# Designing a minibinder against NusG

The target is NusG, a bacterial transcription termination and antitermination protein. The site of interest combines strands and loops, with hydrophobic side chains lying beside charged ones.

Target sequence: MKRWYLVRVRSGAEKRIAKIIQEEAAARNLVGKIETIFIPHRIVTVFTDKGKSQTSKKLFPGYVALYMELDDKVREMLNSIRGILYTPGRGREPYPLSDEEANRLLEFKKAEEERVVEVPFQKGDTLRIVDGPFVDFTGVVEEVYPEKGRVKLLVTILGRQTPVELSFHQVEPL

Starting design, a helical minibinder of 75 residues: GPRAQLEALGDELVEVARVEGELSDEDTRLLRAIFKGIVEGALKRVHSEADLQTSKRDMREFAQFVIRQARLENQ

Modelled complex:
Amino acid sequence: MKRWYLVRVRSGAEKRIAKIIQEEAAARNLVGKIETIFIPHRIVTVFTDKGKSQTSKKLFPGYVALYMELDDKVREMLNSIRGILYTPGRGREPYPLSDEEANRLLEFKKAEEERVVEVPFQKGDTLRIVDGPFVDFTGVVEEVYPEKGRVKLLVTILGRQTPVELSFHQVEPL
Amino acid sequence: GPRAQLEALGDELVEVARVEGELSDEDTRLLRAIFKGIVEGALKRVHSEADLQTSKRDMREFAQFVIRQARLENQ
Repeated sequence: MKRWYLVRVRSGAEKRIAKIIQEEAAARNLVGKIETIFIPHRIVTVFTDKGKSQTSKKLFPGYVALYMELDDKVREMLNSIRGILYTPGRGREPYPLSDEEANRLLEFKKAEEERVVEVPFQKGDTLRIVDGPFVDFTGVVEEVYPEKGRVKLLVTILGRQTPVELSFHQVEPL
Repeated sequence: GPRAQLEALGDELVEVARVEGELSDEDTRLLRAIFKGIVEGALKRVHSEADLQTSKRDMREFAQFVIRQARLENQ
């Protein structure tokens, strides 16, 4: 019967150890027992005065999550991997997640798959321009390009609406 | 001082935009009002010579934008 487990690894080694687990499972014909290998973390996009910055926030730092059937063959494989760490009181035994813990992990995984990008404004919002030739003008958001960190505003100049494309740091909400 | 310099530049840029953009009397009047606002806003932001030069550059770029839009509309 498959469950979610956490396996302890050195912080920063999560991707490398996950790859080793995958490779060892294939080499030992255990891929049918290990269904999913997941590193729980979220990338948070932060907008600052200096522009766009991305930071990865790990939900379980120093862990790799496994959806697997844990039998003696899988234990033997995991015990052969040098990057899996001893945990006081549990040794190298994978930690089984409770149903509640597993549900939280699955909700986090779903949110990461949706590629949540935190953008402070949307189409229809009115923004003030704080830098560049159009400083102090206001405009209505026509389109947002989150991947580029840019926004298209409709600005009224001499009675005419004119599209102006700006970086996120050049604007602020009213 | 900075006010005198920015006001003089604003007056110059309105005239340049009027001629090169072939602006109507109404658009010229509106542009003159716009530049007065730009100057007042810039004076609140200018605390150094570098700020002053940045404001002047931005004013020139705005005027060029106005000229380009006016020329496109005349075509």

The target's strands contribute Asp136, Phe137, Ile157, Arg160 and Thr162 to the site, and its loops contribute Asp131, Gly132, Pro133, Phe134, Val135 and Leu158. The binder faces them with its second and third helices.

All structures and outcomes here are computed, so statements about binding describe the quality of a predicted interface and rest on no experiment. Each candidate makes one swap in the parent, meaning the best design so far.

## Helix 3 and the hydrophobic patch

In which direction does Q69K push predicted binding?

Result: Sharply downward. The binder's Gln69, on helix 3, rests against the target's Thr162, and with lysine there no reliable bound arrangement emerges. A longer, positively charged side chain may be a poor substitute for a neutral amide beside this small polar residue.

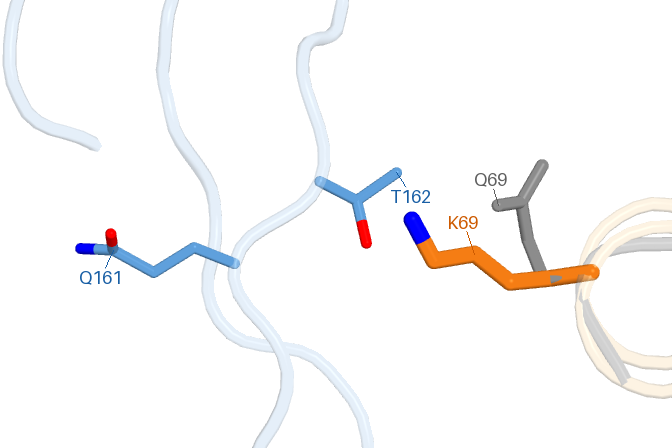
Q69K laid onto the parent's pose, with the old side chain in gray, the new one in orange, and target residues Gln161 and Thr162 in blue. Only one of the repeated predictions is pictured each time, with dashes for its possible hydrogen bonds; a bond that most other predictions lack is treated as absent in the text.

Would F65M be expected to give me a better binder than I have now?

Result: No, a far worse one is predicted. The binder's Phe65, also on helix 3, lies against the target's Phe134, Ile157 and Thr162, whereas the methionine candidate cannot be placed with confidence. Methionine is still hydrophobic, which suggests that the breadth and rigidity of the ring matter.

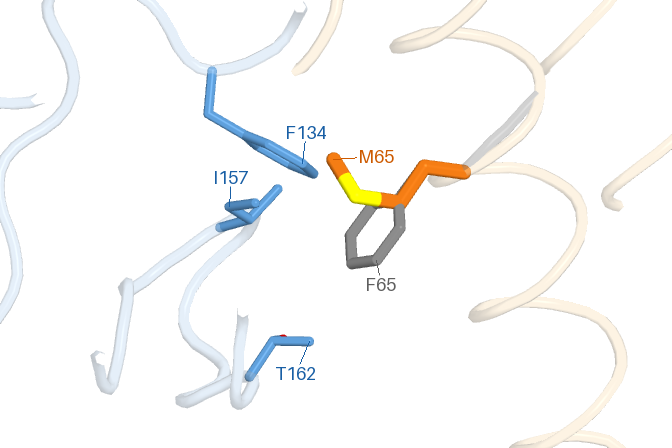
F65M laid onto the parent's pose, beside target residues Phe134, Ile157 and Thr162.

How, does F62L change binding to the target?

Result: It severely erodes predicted binding. One helical turn from position 65, the binder's Phe62 nestles among the target's Phe134, Phe137 and Ile157. With leucine, the complex becomes uncertain. The smaller side chain probably cannot replace the contact between aromatic rings.

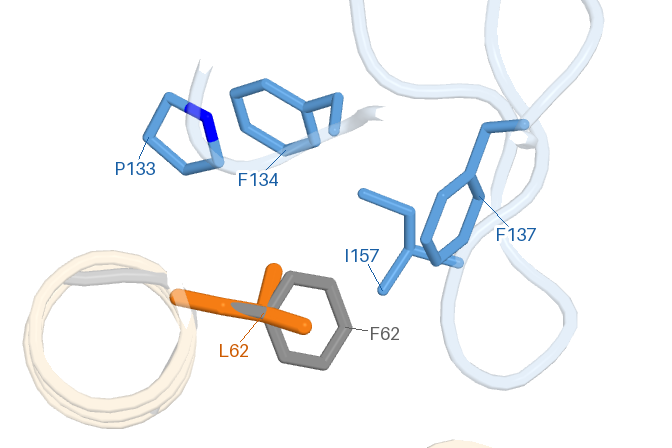
F62L with target residues Pro133, Phe134, Phe137 and Ile157.

## Along helix 2

Is R45W deleterious to binding of the target?

Result: Yes, it is predicted to be highly deleterious. The binder's Arg45 leans on the target's Val135 and forms a salt bridge with Asp136, while the tryptophan candidate has no dependable placement. Tryptophan offers plenty of nonpolar surface but no positive charge, so the missing salt bridge, the added bulk or both may be responsible.

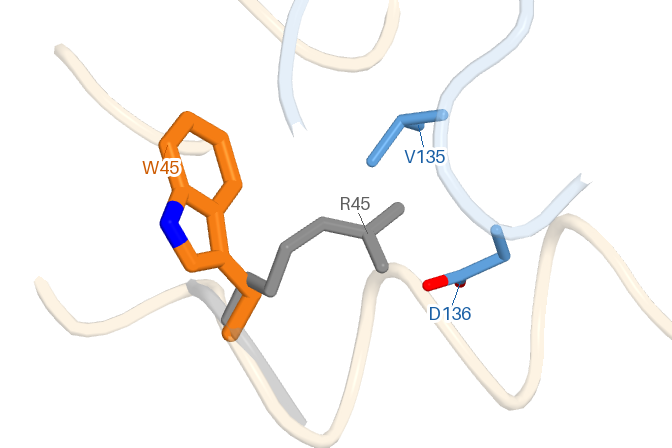
R45W laid onto the parent's pose, beside target residues Val135 and Asp136.

If the binder carried L30Y, would its binding get stronger?

Result: No, it is predicted to weaken instead. The binder's Leu30 only grazes the target's Leu158, and tyrosine does the same. The larger ring finds no new partner, but the contacts do not explain the decline.

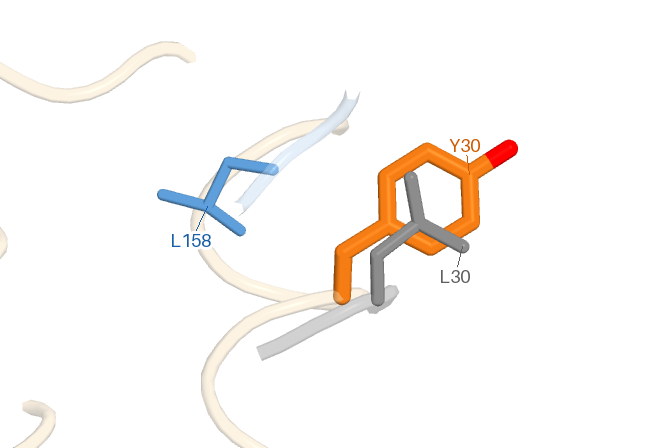
L30Y with target residue Leu158.

Is I34L a gain-of-affinity swap?

Result: Yes, predicted affinity improves. The binder's Ile34 sits against the target's Leu158, whereas leucine meets the target's Phe137. The two side chains are the same size, but leucine branches one carbon farther from the backbone, which may suit both the helix and the approach to the aromatic ring. This candidate becomes the parent, and I34L is carried forward.

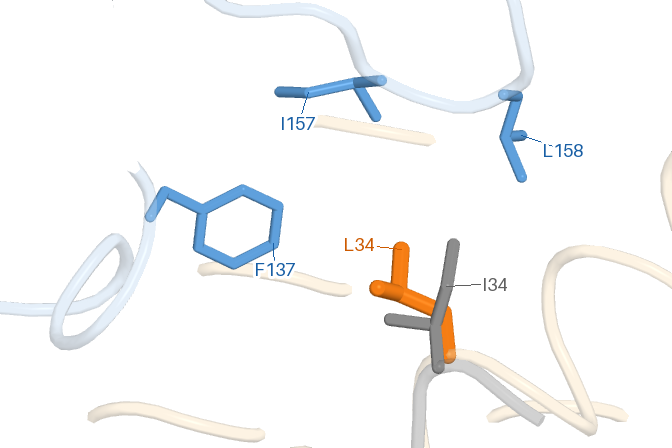
I34L with target residues Phe137, Ile157 and Leu158.

## Around the target's Ile157 to Thr162

Which way does D27W move computed binding?

Result: Steeply downward. The binder's Asp27, on helix 2, makes a salt bridge with the target's Arg160. With tryptophan, the prediction settles on no trustworthy complex. A bulky neutral ring cannot supply that charge pairing, which probably helps position the binder.

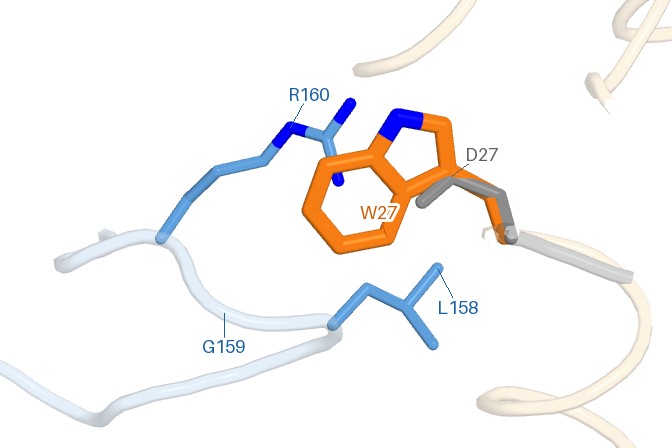
D27W laid onto the parent's pose, beside target residues Leu158, Gly159 and Arg160.

Would ordering F65K give me a better binder than the parent?

Result: No, the prediction is a much worse binder. Phe65 on helix 3 covers the target's Phe134, Ile157 and Thr162, and lysine leaves the binding geometry unresolved. Burying a charge there is likely to be costly. Since uncharged methionine also fares badly, losing the ring may be damaging enough by itself.

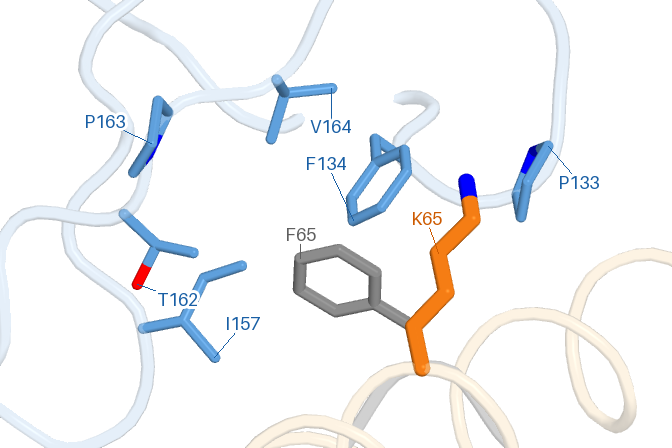
F65K laid onto the parent's pose, with target residues including Phe134, Ile157 and Thr162.

Briefly, what does E73Y do to binding?

Result: It erodes modelled binding. The binder's Glu73, near the end of helix 3, both lies along the target's Arg160 and forms a salt bridge with it. Tyrosine keeps the contact but loses the bridge, suggesting that the negative charge contributes something that touch alone does not.

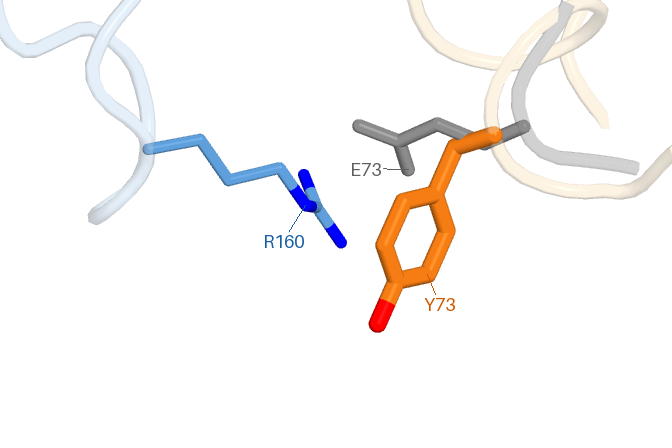
E73Y with target residue Arg160.

Does L30V harm binding to the target?

Result: Yes, it is predicted to be deleterious. In this parent, Leu30 on helix 2 rests against the target's Leu158, and so does valine, so the contacts offer no clear explanation. Valine is shorter and less favorable in helices, either of which could play a part.

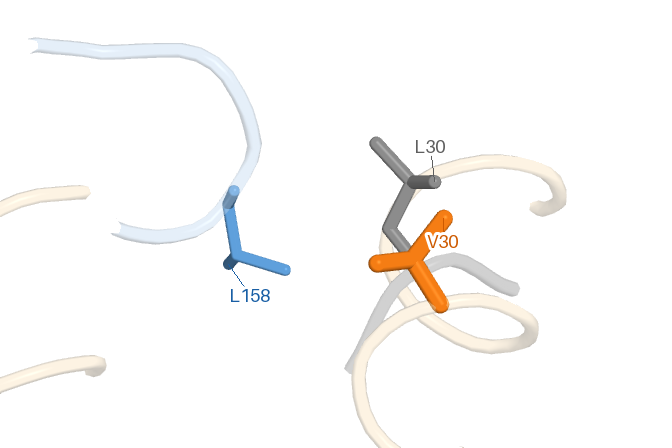
L30V with target residue Leu158.

If the binder carried Q69S, would it hold the target more tightly?

Result: No, its hold is expected to weaken greatly. Gln69 on helix 3 reaches the target's Thr162, but serine makes no lasting contact with the target. Serine is probably too short. Taken with the lysine candidate, this suggests that the position needs both reach and the appropriate end group.

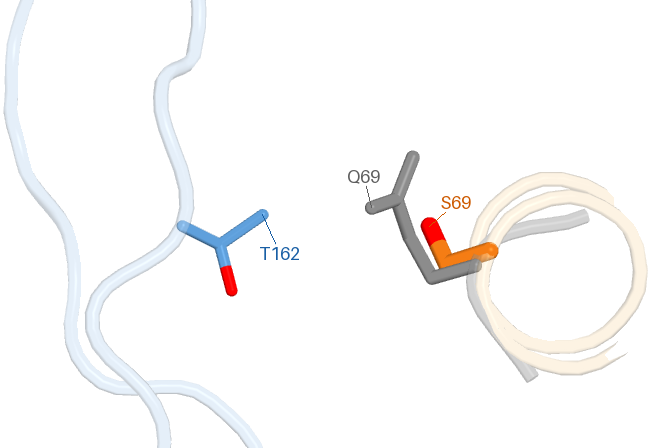
Q69S with target residue Thr162.

Does D27E bring a gain in affinity?

Result: No, it reduces predicted affinity. Aspartate and glutamate at this helix 2 position both form a salt bridge with the target's Arg160, so the pairing alone does not account for the difference. The longer, more flexible glutamate may make it with poorer geometry or at a greater cost in freedom of movement.

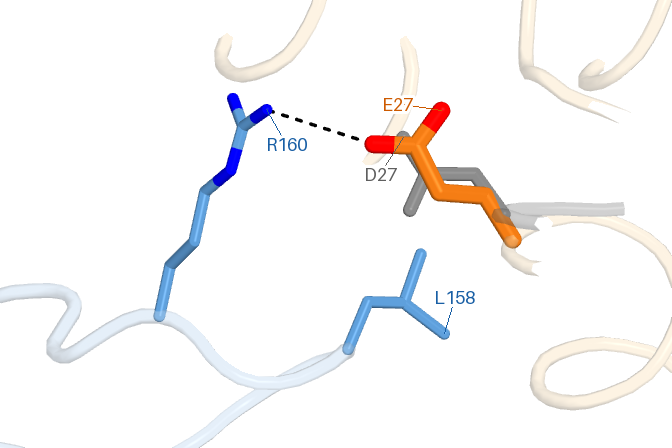
D27E with target residues Leu158 and Arg160.

## The loop around the target's Pro133

In which direction does E61D push modelled binding?

Result: Far downward. The binder's Glu61, on helix 3, lies against the target's Pro133, and the aspartate candidate finds no convincing position on the target. Because the charge is unchanged, the likelier causes are a shorter reach toward the proline ring and aspartate's weaker tendency to form a helix.

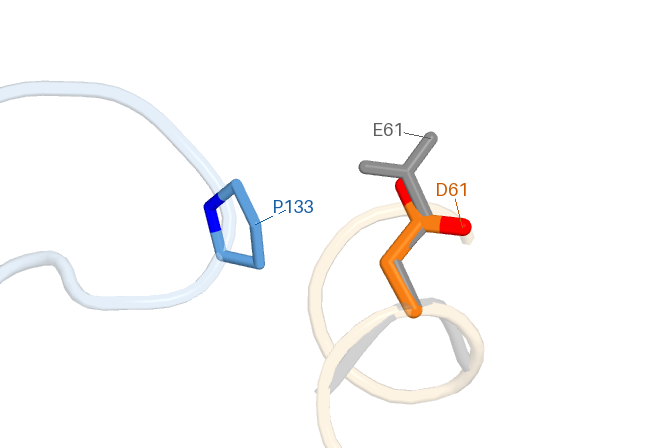
E61D laid onto the parent's pose, beside target residue Pro133.

Would choosing D58Y give me a better binder than I have now?

Result: Yes, a better binder is predicted. The binder's Asp58, on helix 3, contacts the target's Gly132 and Pro133. Tyrosine keeps those contacts and adds a hydrogen bond to the target's Asp131. A neutral hydrogen-bond donor plausibly suits this acidic loop better than another negative charge does. The candidate becomes the parent, now carrying I34L and D58Y.

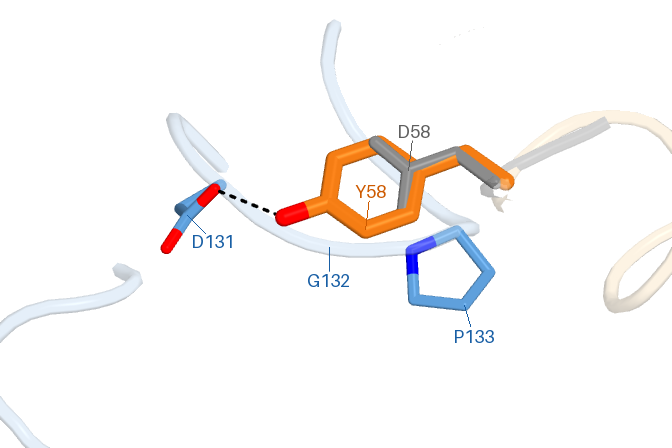
D58Y with target residues Asp131, Gly132 and Pro133.

How, in short, does Y58N change binding?

Result: It leaves predicted binding about as it is. Asparagine stays against the target's Gly132 and Pro133, and trades tyrosine's hydrogen bond with Asp131 for one with the Gly132 backbone. Elsewhere, the binder's Leu30 gains contact with the target's Leu158. An aromatic ring therefore seems unnecessary at position 58 if a neutral side chain can bond to the loop. The parent keeps Tyr58.

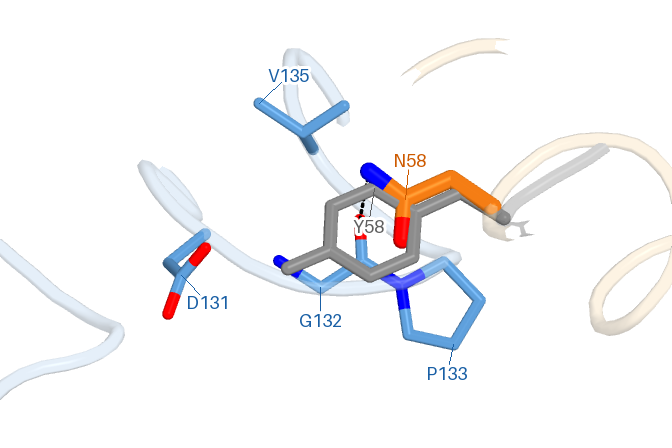
Y58N with target residues Asp131, Gly132, Pro133 and Val135.

## Facing the target's Phe137 and Leu158

Is L34E deleterious to binding?

Result: No, it is roughly neutral in the prediction. Glutamate on helix 2 meets the target's Phe137 as leucine does, while the binder's Asp27 and Leu30 pick up contact with the target's Leu158. Unlike isoleucine, neither leucine nor glutamate branches at its first side-chain carbon, so shape may count for more than hydrophobicity here. The parent keeps Leu34.

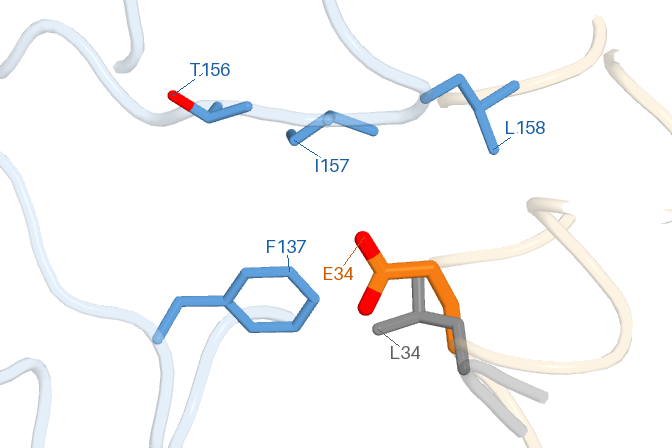
L34E with target residues Phe137, Thr156, Ile157 and Leu158.

If the parent with Tyr58 also carried L30V, would its binding get stronger?

Result: No, computed binding weakens instead. Here Leu30 on helix 2 just brushes the target's Leu158, and valine makes fuller contact, so the contacts do not explain the loss. The same outcome in two parents points to a preference for leucine, perhaps arising within the binder's own fold.

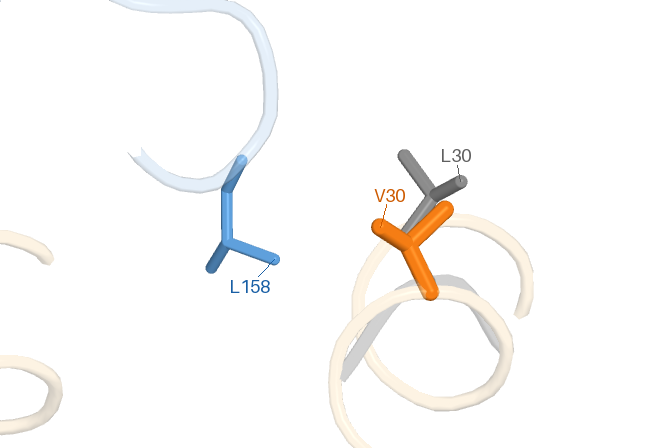
L30V beside target residue Leu158.

Is F62Q a gain-of-affinity swap?

Result: No, it greatly reduces predicted affinity. Phe62 on helix 3 fits against the target's Phe134, Phe137 and Ile157, and with glutamine the binder's placement is unreliable. A polar amide is a poor match for this oily surface, and the earlier leucine candidate suggests that the ring itself is needed.

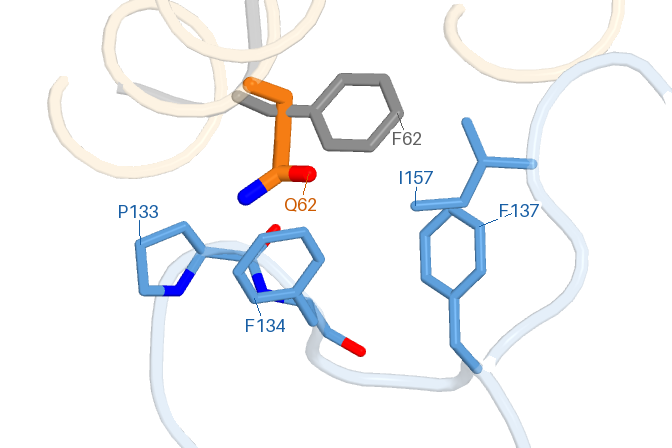
F62Q laid onto the parent's pose, beside target residues Pro133, Phe134, Phe137 and Ile157.

## The whole interface

The best design carries I34L and D58Y. It is predicted to be far better than the starting design, and its interface is modelled with confidence.

Final sequence: GPRAQLEALGDELVEVARVEGELSDEDTRLLRALFKGIVEGALKRVHSEADLQTSKRYMREFAQFVIRQARLENQ

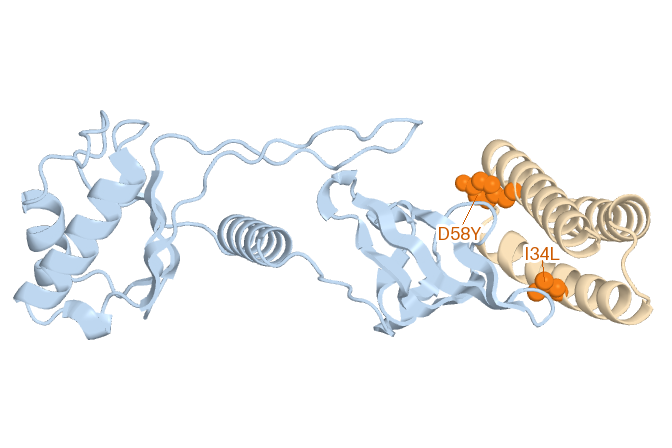
The final complex, with the target in pale blue, the binder in pale orange, and the side chains changed by I34L and D58Y as orange spheres.

What does this target want from a binder?

The predictions favor an aromatic core, with the binder's Phe62 and Phe65 covering the patch formed by the target's Phe134, Phe137 and Ile157. Around it they favor complementary charges: the binder's Arg45 for the target's Asp136, and its Asp27 and Glu73 for the target's Arg160. Length appears to matter too, with glutamate preferred at binder position 61 against the target's Pro133, and glutamine at 69 against Thr162.

At binder position 58, the predictions favor a neutral side chain that hydrogen-bonds to the target's loop, either tyrosine or asparagine. At 34 they favor one that reaches the target's Phe137, as leucine and glutamate both do. Leucine is the best of the residues tried at 30. The binder's Leu31 also meets the target's Leu158 in the final complex, though no candidate tests it.

The predictions argue most strongly against replacing either core phenylalanine, putting tryptophan in place of Asp27 or Arg45, shortening Glu61 or Gln69, and placing lysine at 69. They also disfavor tyrosine in place of the charged Glu73. Even swaps that look conservative deserve caution, since D27E, E61D and L30V all lower predicted binding.